User: The target is an RNA polymerase sigma factor: MITPLESEHQKVLLRNWARGNRESGEELLRQMLPGIYGLCYRILGRDADAQDAAQETFARMCAEIRKGTEIRDVRKWAATVAMNRSIDMKRVRGREVELEPELAPAAETADPLDRIDGENLRKWMEKLPERYRVVLHHHFYMDMKPQEIAEVMKLEAGTARVLLHRAIAALRKAAGQEKGTTEP

The starting nanobody, numbered sequentially like the target, is: QVQLVETGGGLVQAGGSLRLSCAASGSISSIDDMGWFRQAPGKEREFVATIELDDDHTYYADSVKGRFTISRDNGKNMVYLQMHSLKPEDTAIYYCAAAGGFFILLGGYSDYWGQGTQVTVSS

This is the structural model for those sequences.
Amino acid sequence: MITPLESEHQKVLLRNWARGNRESGEELLRQMLPGIYGLCYRILGRDADAQDAAQETFARMCAEIRKGTEIRDVRKWAATVAMNRSIDMKRVRGREVELEPELAPAAETADPLDRIDGENLRKWMEKLPERYRVVLHHHFYMDMKPQEIAEVMKLEAGTARVLLHRAIAALRKAAGQEKGTTEP
Amino acid sequence: QVQLVETGGGLVQAGGSLRLSCAASGSISSIDDMGWFRQAPGKEREFVATIELDDDHTYYADSVKGRFTISRDNGKNMVYLQMHSLKPEDTAIYYCAAAGGFFILLGGYSDYWGQGTQVTVSS
């Protein structure tokens, strides 16, 4: 999860990068990679596809910085681009080939995400529908409030609040079912 | 490939009710949500309502909350939009939509569209 101190540091890195400091840009992208990869994975469910979507997101960010484009909120910008690319990739995959149960066994390819957040939260999210996984990722891993989530997901603010509320309830249910399953 | 066919449109007086139906056929196992969009003359197509086929949770545009209800039969092949307290500003072509990604319909996009059915609300 991104803390307020990390967010301020990322703003400094972005500013220095825009001024020509390539090392600051590399460090910013390194810090953002787990969150952006995780978002893509929540949608695509395949390690290779999630890596591709994350790489394209960062390639586009680099191109915008080279053009001199001002990115006001790098967190929201990157989440928007990554999500749009992941959705496009999933739509092509779903139209051309029947979906395989690879999404269920993709838990092994999610091991790189252990360093982002607690092991239990990731495990429980994997049991949820895509819409809940995505909104929870924005909330917990991208430190977004409902209004910011609404902007990135192109929802009305009220809809984003309802979606987040339902997602948290589903997460709590998944957590309770795991504890109930392991008890006699 | 999914085909969507809307029925139930027509002319109704303000304050009246209509029920739209959408029949889906073809590769319907590939869709995860269905919903309704509308397009008034001279305006862009706008989201109205969606229903998630896995748990029947619904989402509505603010402009129709409390007046419209989306529902479905037990399969993936019939979705309904019950409209009450209709207003002249509800006049539009109503399109059934379906997508293989829950997020896509909520975000205002769709993989499949019907031909549309006209709803006209007279004052």
């Amino acid at each position: 999860m991104i803390t307020p101190l990390e967010s301020e540091h990322q703003k400094v890195l972005l500013r220095n990068w825009a001024r020509g400091n390539r090392e600051s840009g590399e460090e910013l992208l390194r810090q953002m990679l787990p969150g952006i990869y995780g978002l893509c994975y929540r949608i695509l469910g395949r390690d290779a596809d999630a890596q591709d979507a994350a790489q394209e997101t960062f390639a586009r960010m680099c191109a915008e910085i080279r053009k001199g484009t001002e990115i006001r909120d790098v967190r929201k910008w990157a989440a928007t681009v990554a999500m749009n690319r992941s959705i496009d990739m999933k739509r092509v995959r779903g139209r051309e080939v029947e979906l395989e149960p690879e999404l269920a066994p993709a838990a092994e390819t999610a091991d790189p995400l252990d360093r982002i957040d607690g092991e239990n939260l990731r495990k429980w999210m994997e049991k949820l529908p895509e819409r809940y996984r995505v909104v929870l990722h924005h909330h917990f891993y991208m430190d977004m409030k409902p209004q910011e989530i609404a902007e990135v997901m192109k929802l009305e603010a009220g809809t984003a609040r309802v979606l987040l509320h339902r997602a948290i309830a589903a997460l709590r249910k998944a957590a309770g079912q795991e504890k109930g399953t392991t008890e006699p | 490939q999914v085909q969507l066919v809307e029925t139930g449109g027509g002319l109704v007086q303000a304050g009246g009710s209509l029920r739209l139906s959408c029949a889906a056929s073809g590769s319907i196992s590939s869709i995860d949500d269905m919903g309704w969009f509308r397009q008034a003359p001279g305006k862009e197509r706008e989201f109205v309502a969606t229903i998630e086929l896995d748990d029947d949770h619904t989402y509505y545009a603010d402009s129709v909350k409390g007046r419209f209800t989306i529902s479905r039969d037990n399969g993936k092949n019939m979705v309904y939009l019950q409209m009450h307290s209709l207003k002249p500003e509800d006049t539009a072509i109503y399109y059934c939509a379906a997508a293989g990604g829950f997020f896509i319909l909520l975000g205002g996009y769709s993989d499949y569209w019907g031909q549309g059915t006209q709803v006209t609300v007279s004052s």

Expert: Every structure and binding effect here is a prediction, presumably a reasonable guess, and none is measured.

User: Give me a call on glutamate in place of the binder's Asp55: keep, cut, or indifferent?

Expert: Keep; predicted binding improves, making this the current lead. In CDR2, Asp55 forms a salt bridge with target Arg131 and a hydrogen bond with target Tyr132. The longer glutamate only grazes Arg131, while binder Glu52 picks up a hydrogen bond to Tyr132. That rearrangement may help, though the contacts don't fully explain the gain.

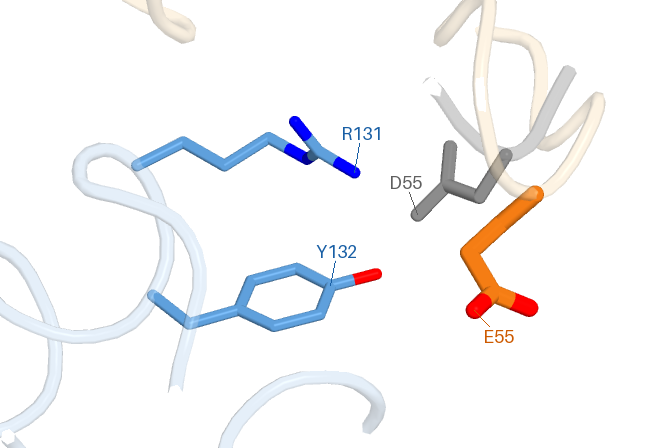
Glutamate replaces Asp55 near target Arg131 and Tyr132, with the old side chain gray, the new one orange and target residues blue. Only one of the repeated predictions is pictured each time, with dashes for its possible hydrogen bonds; only those that persist from model to model count as bonds in the text.

User: Suppose I introduce methionine in place of Glu52, serine in place of Glu55 and leucine in place of Gly108. What happens to binding?

Expert: Predicted binding decreases sharply, with no reliable placement, so the lead stands. Methionine cannot reproduce Glu52's salt bridge to target Arg131 and is a poor hydrogen-bond partner for Tyr132. That is a plausible cause, since Glu55 and Gly108 make little or no contact, but it isn't isolated.

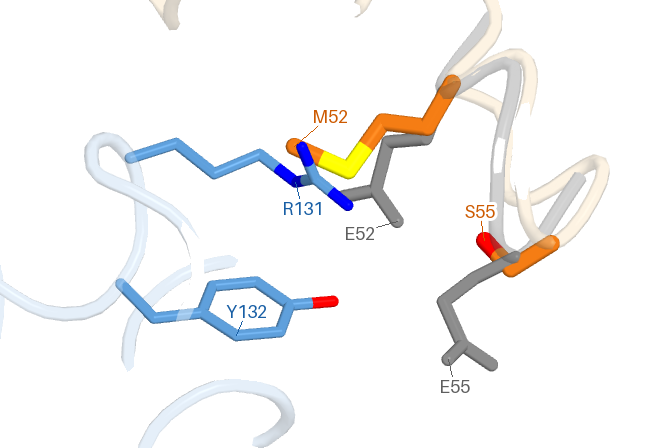
Methionine and serine replace Glu52 and Glu55 near target Arg131 and Tyr132, overlaid on the earlier pose.

User: What's the verdict on leucine in place of Phe102, tyrosine in place of Leu106 and alanine in place of Ser110?

Expert: Favourable: modelled binding improves, and all three CDR3 substitutions carry forward. Leu106 only brushes target Lys154, whereas tyrosine lies against Met83, Val134 and Met153 and hydrogen-bonds to Arg131's backbone. Position 102 moves from target Arg131 to Ile87 and Lys90, and position 110 loses a faint contact with Arg91. Covering hydrophobic surface with a ring probably helps, though the credit can't be divided.

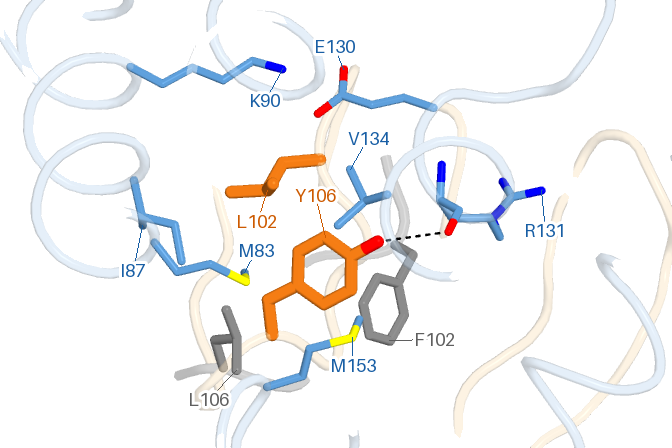
Tyrosine and leucine replace Leu106 and Phe102 near target Met83, Ile87, Arg131 and Met153.

User: Keep, cut, or indifferent on aspartate in place of Glu55 with phenylalanine in place of Leu105?

Expert: Cut; predicted binding worsens greatly. In the current lead, Glu55 skims target Arg131 and Tyr132, and CDR3's Leu105 rests on target Leu155. The variant has no trustworthy pose, so its contacts can't show which substitution is responsible.

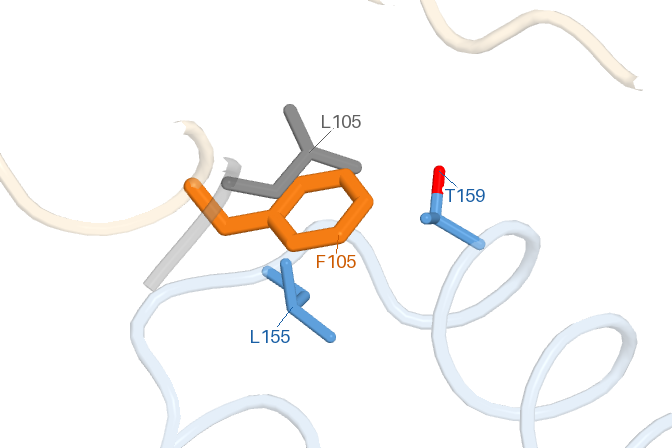
Phenylalanine replaces Leu105 near target Leu155 and Thr159.

User: What happens to binding with aspartate in place of Glu55 alone?

Expert: Computed binding decreases steeply, again without a dependable pose, so Glu55 stays. This substitution could account for the previous step by itself. The charge is unchanged, which suggests length matters, although glutamate's light contacts don't reveal why. Aspartate bonds with the target in the starting design, so the size of the penalty may depend on the altered CDR3.

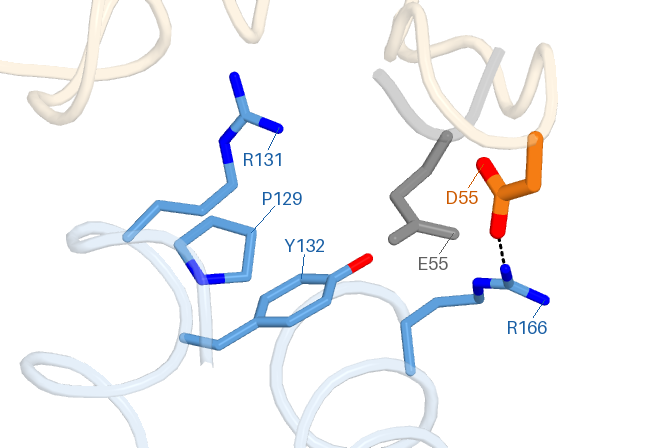
Aspartate replaces Glu55 near target Arg131, Tyr132 and Arg166.

User: What's the verdict on phenylalanine in place of Leu102, glycine in place of Phe103 and proline in place of Leu105?

Expert: Unfavourable, with weaker predicted binding; the lead is unchanged. Position 102 trades target Ile87 and Lys90 for Glu130 and Val134. Glycine gives up Phe103's packing against target Arg131 and Leu163, while proline still meets Leu155. A backbone hydrogen bond to target Lys90 passes from binder Gly101 to Gly100. Leaving Phe103's patch unfilled may be the cost.

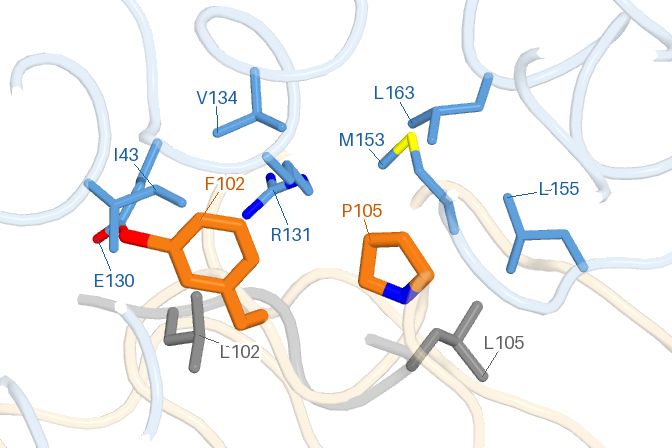
Phenylalanine and proline replace Leu102 and Leu105 near target Glu130, Val134 and Leu155.

User: Give me a call on phenylalanine in place of His57 and aspartate in place of Gly108.

Expert: Cut; expected binding worsens markedly, and no convincing pose emerges. CDR2's His57 leans on target Arg166, while CDR3's Gly108 just reaches target Arg91. Losing either histidine's polar ring or glycine's backbone freedom could be the problem.

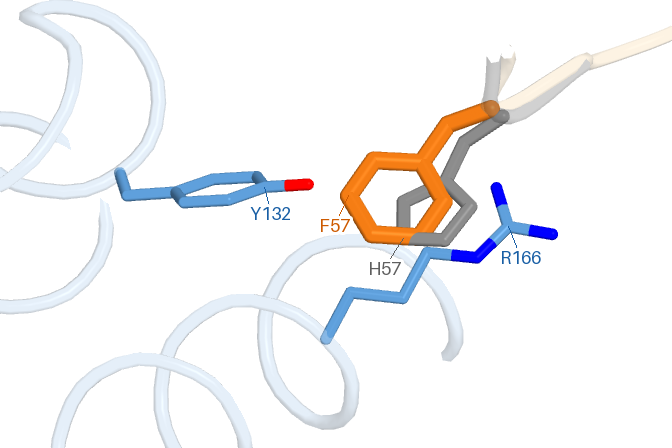
Phenylalanine replaces His57 near target Tyr132 and Arg166, overlaid on the earlier pose.

User: Suppose I introduce tyrosine in place of Asp32, tryptophan in place of His57 and glutamate in place of Leu102. What happens?

Expert: Predicted binding decreases heavily and the placement is uncertain, so none is kept. CDR1's Asp32 only grazes target Arg131, but His57 sits against Arg166, and Leu102 against Ile87 and Lys90. Extra bulk at 57 or a charge beside the target's isoleucine might be poorly tolerated.

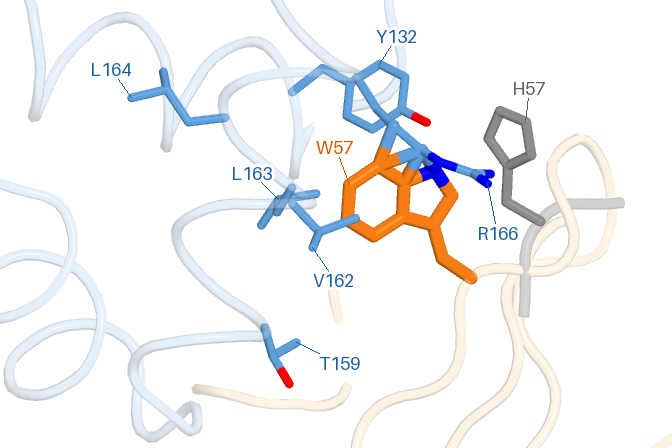
Tryptophan replaces His57 near target Tyr132, Leu163 and Arg166.

User: What's the verdict on aspartate in place of Tyr59, methionine in place of Leu102 and glutamate in place of Tyr109?

Expert: Unfavourable, with far weaker modelled binding and no settled pose; the lead holds. CDR2's Tyr59 covers target Leu163 and Arg166, hydrogen-bonding to the latter, and CDR3's Tyr109 covers target Ile87 and Arg91. Acids might seem suited to those arginines, but probably cannot replace the rings' packing. The milder change at 102 can't be judged separately.

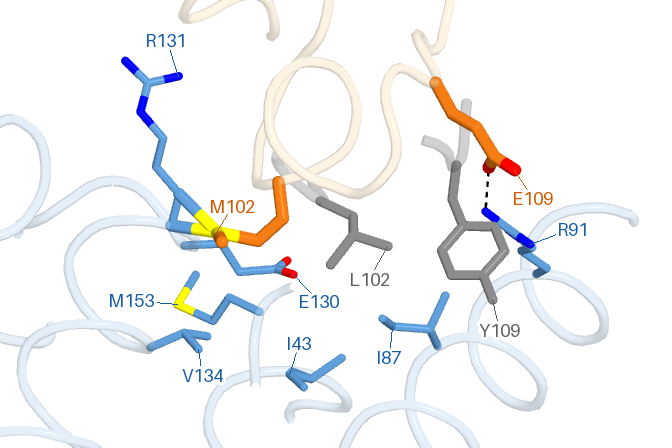
Methionine and glutamate replace Leu102 and Tyr109 near target Ile87, Arg91 and Val134.

User: Keep, cut, or indifferent on aspartate in place of Glu55 with tyrosine in place of His57?

Expert: Cut; predicted binding is much worse. Tyrosine keeps the contact with target Arg166 and adds Val162, while binder Asp55 and Glu52 both form salt bridges with Arg166. However, binder Thr58 loses its backbone hydrogen bond to that arginine, and Tyr59 loses its packing against it and target Leu163. The new salt bridges apparently don't compensate.

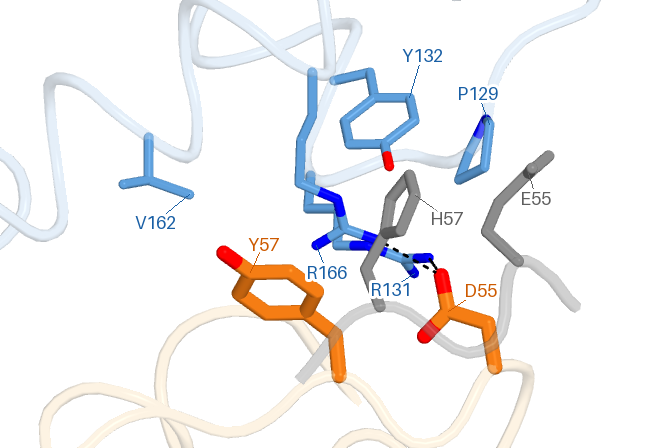
Tyrosine and aspartate replace His57 and Glu55 near target Tyr132, Val162 and Arg166.

User: What happens to binding if I introduce glycine in place of Phe103 and phenylalanine in place of Leu105?

Expert: Predicted binding increases, and this becomes the current lead. Position 105 leaves target Leu155, and its new ring takes over Phe103's contacts with target Arg131 and Leu163. Binder Leu102 gains target Ile43, Glu130 and Arg131. This packing seems to outweigh losing binder Asp33's salt bridge and hydrogen bonds from Tyr59 and Gly101. Both substitutions appear in earlier rejected combinations; together, glycine may make room for the relocated ring.

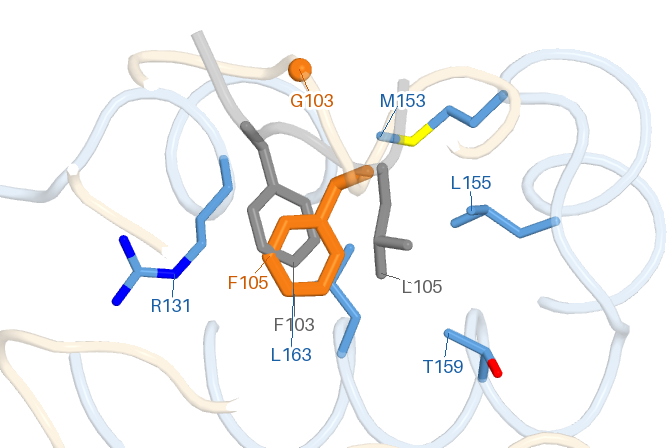
Phenylalanine and glycine replace Leu105 and Phe103 near target Arg131, Leu155 and Leu163.

User: What's the verdict on tryptophan in place of Glu52 and threonine in place of Tyr106?

Expert: Unfavourable, with far weaker computed binding and no reliable pose, so both are dropped. Tyr106 now spans target Met83, Asn84, Ile87, Met153 and Lys154, hydrogen-bonding to Asn84 and Lys154. Threonine is probably too short for that, and tryptophan removes the acid that engages target Arg131 and Tyr132. Either loss could matter.

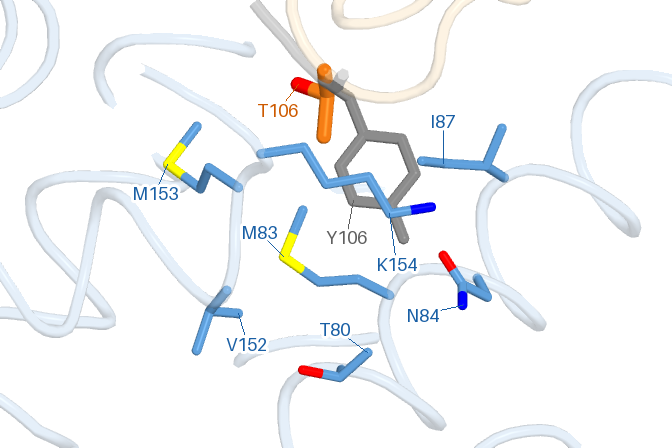
Threonine replaces Tyr106 near target Met83, Asn84, Met153 and Lys154.

User: Give me a call on proline in place of Tyr59, histidine in place of Phe105 and asparagine in place of Tyr106.

Expert: Cut; predicted binding worsens severely, leaving the pose unresolved. Tyr59 lies along target Val162, Leu163 and Arg166, Phe105 against Arg131 and Leu163, and Tyr106 on the methionine patch. Smaller or more polar residues likely cover these surfaces poorly, and proline may also distort the backbone.

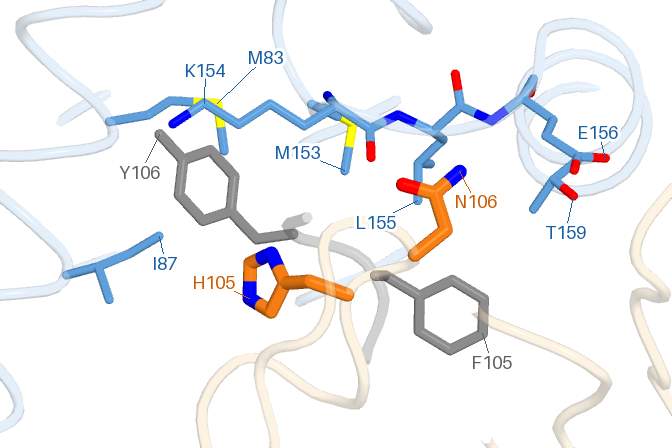
Asparagine and histidine replace Tyr106 and Phe105 near target Met83, Met153 and Leu155, overlaid on the earlier pose.

User: Suppose I introduce aspartate in place of Glu52, isoleucine in place of Leu102 and tryptophan in place of Tyr106. What happens?

Expert: Modelled binding decreases greatly, so the lead stays. Aspartate keeps the salt bridge to target Arg131 but loses Tyr132. Isoleucine misses target Ile43. Tryptophan retains most of the packing, but loses target Lys154 and the hydrogen bond to Asn84. Binder Glu55 and Tyr59 gain hydrogen bonds, apparently too little to offset these losses, conservative as each substitution looks.

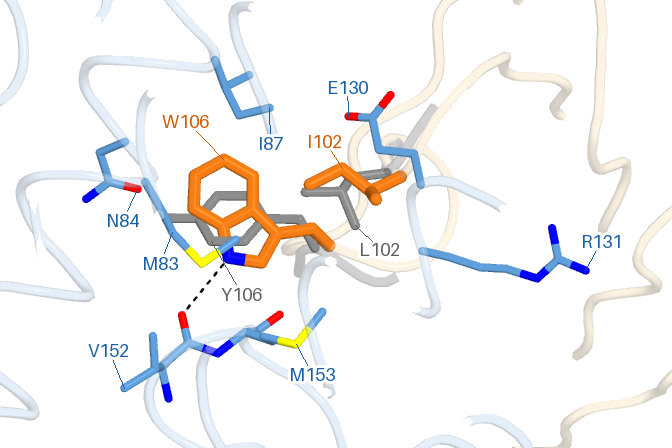
Tryptophan and isoleucine replace Tyr106 and Leu102 near target Met83, Asn84, Ile87 and Glu130.

User: What's the verdict on arginine in place of Ile104?

Expert: Unfavourable, with much weaker predicted binding, so Ile104 stays. This CDR3 residue hardly meets target Leu155, whereas arginine reaches target Ile87 and brings its positive charge close to Arg91. The pose shifts, and binder Leu102 loses target Ile43, Glu130 and Val134, although binder Asp33 regains its salt bridge to Arg131. Charge repulsion plausibly drives the disruption.

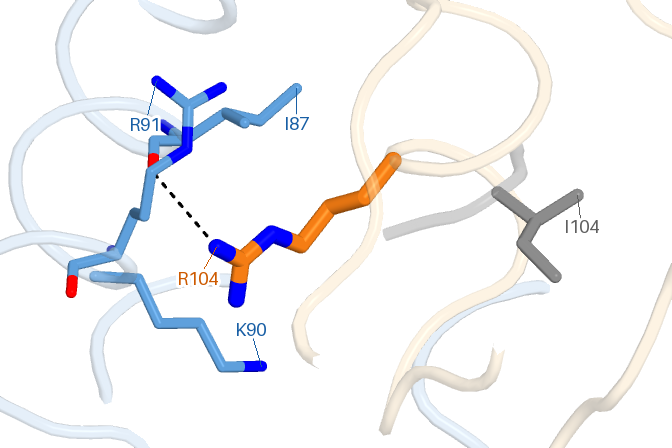
Arginine replaces Ile104 near target Ile87, Lys90 and Arg91, with the old binder overlaid on the new pose.

User: Which design is best overall?

Expert: The lead from step eleven, with a confidently modelled interface and far better predicted binding than the start. It carries Glu55, Leu102, Gly103, Phe105, Tyr106 and Ala110: QVQLVETGGGLVQAGGSLRLSCAASGSISSIDDMGWFRQAPGKEREFVATIELDEDHTYYADSVKGRFTISRDNGKNMVYLQMHSLKPEDTAIYYCAAAGGLGIFYGGYADYWGQGTQVTVSS

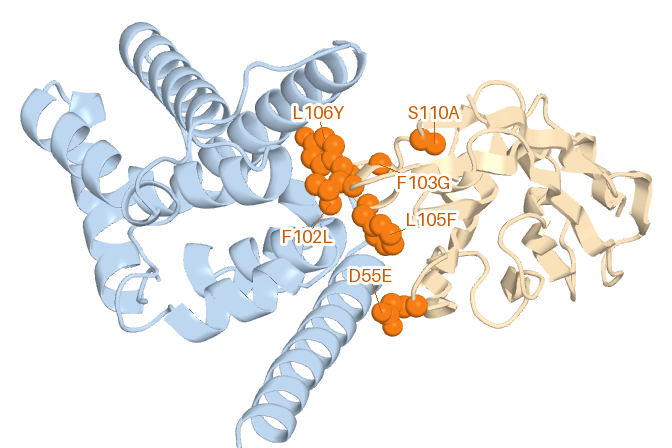
The final complex shows the target in pale blue, the binder in pale orange and the changed side chains as orange spheres.

User: What does this target want from a binder?

Expert: The predictions favour a polar CDR2 and a largely hydrophobic CDR3. In CDR2, acidic Glu52 and Asp54 pair with target Arg131, Glu52 and His57 hydrogen-bond to target Tyr132, and Tyr59 covers the target helix around Leu163 and Arg166. Position 55 prefers glutamate to aspartate.

In CDR3, they favour leucine at 102 among target Ile43, Ile87 and Val134, an aromatic ring at 105 against Arg131 and Leu163 paired with glycine at 103, and tyrosine at 106 to combine methionine packing with hydrogen bonds. Most of these preferences are inferred from grouped substitutions.

The clearest things to avoid are aspartate at 55 and arginine at 104. The predictions also disfavour combinations that strip out the interface tyrosines or replace Glu52 or His57, even with similar residues.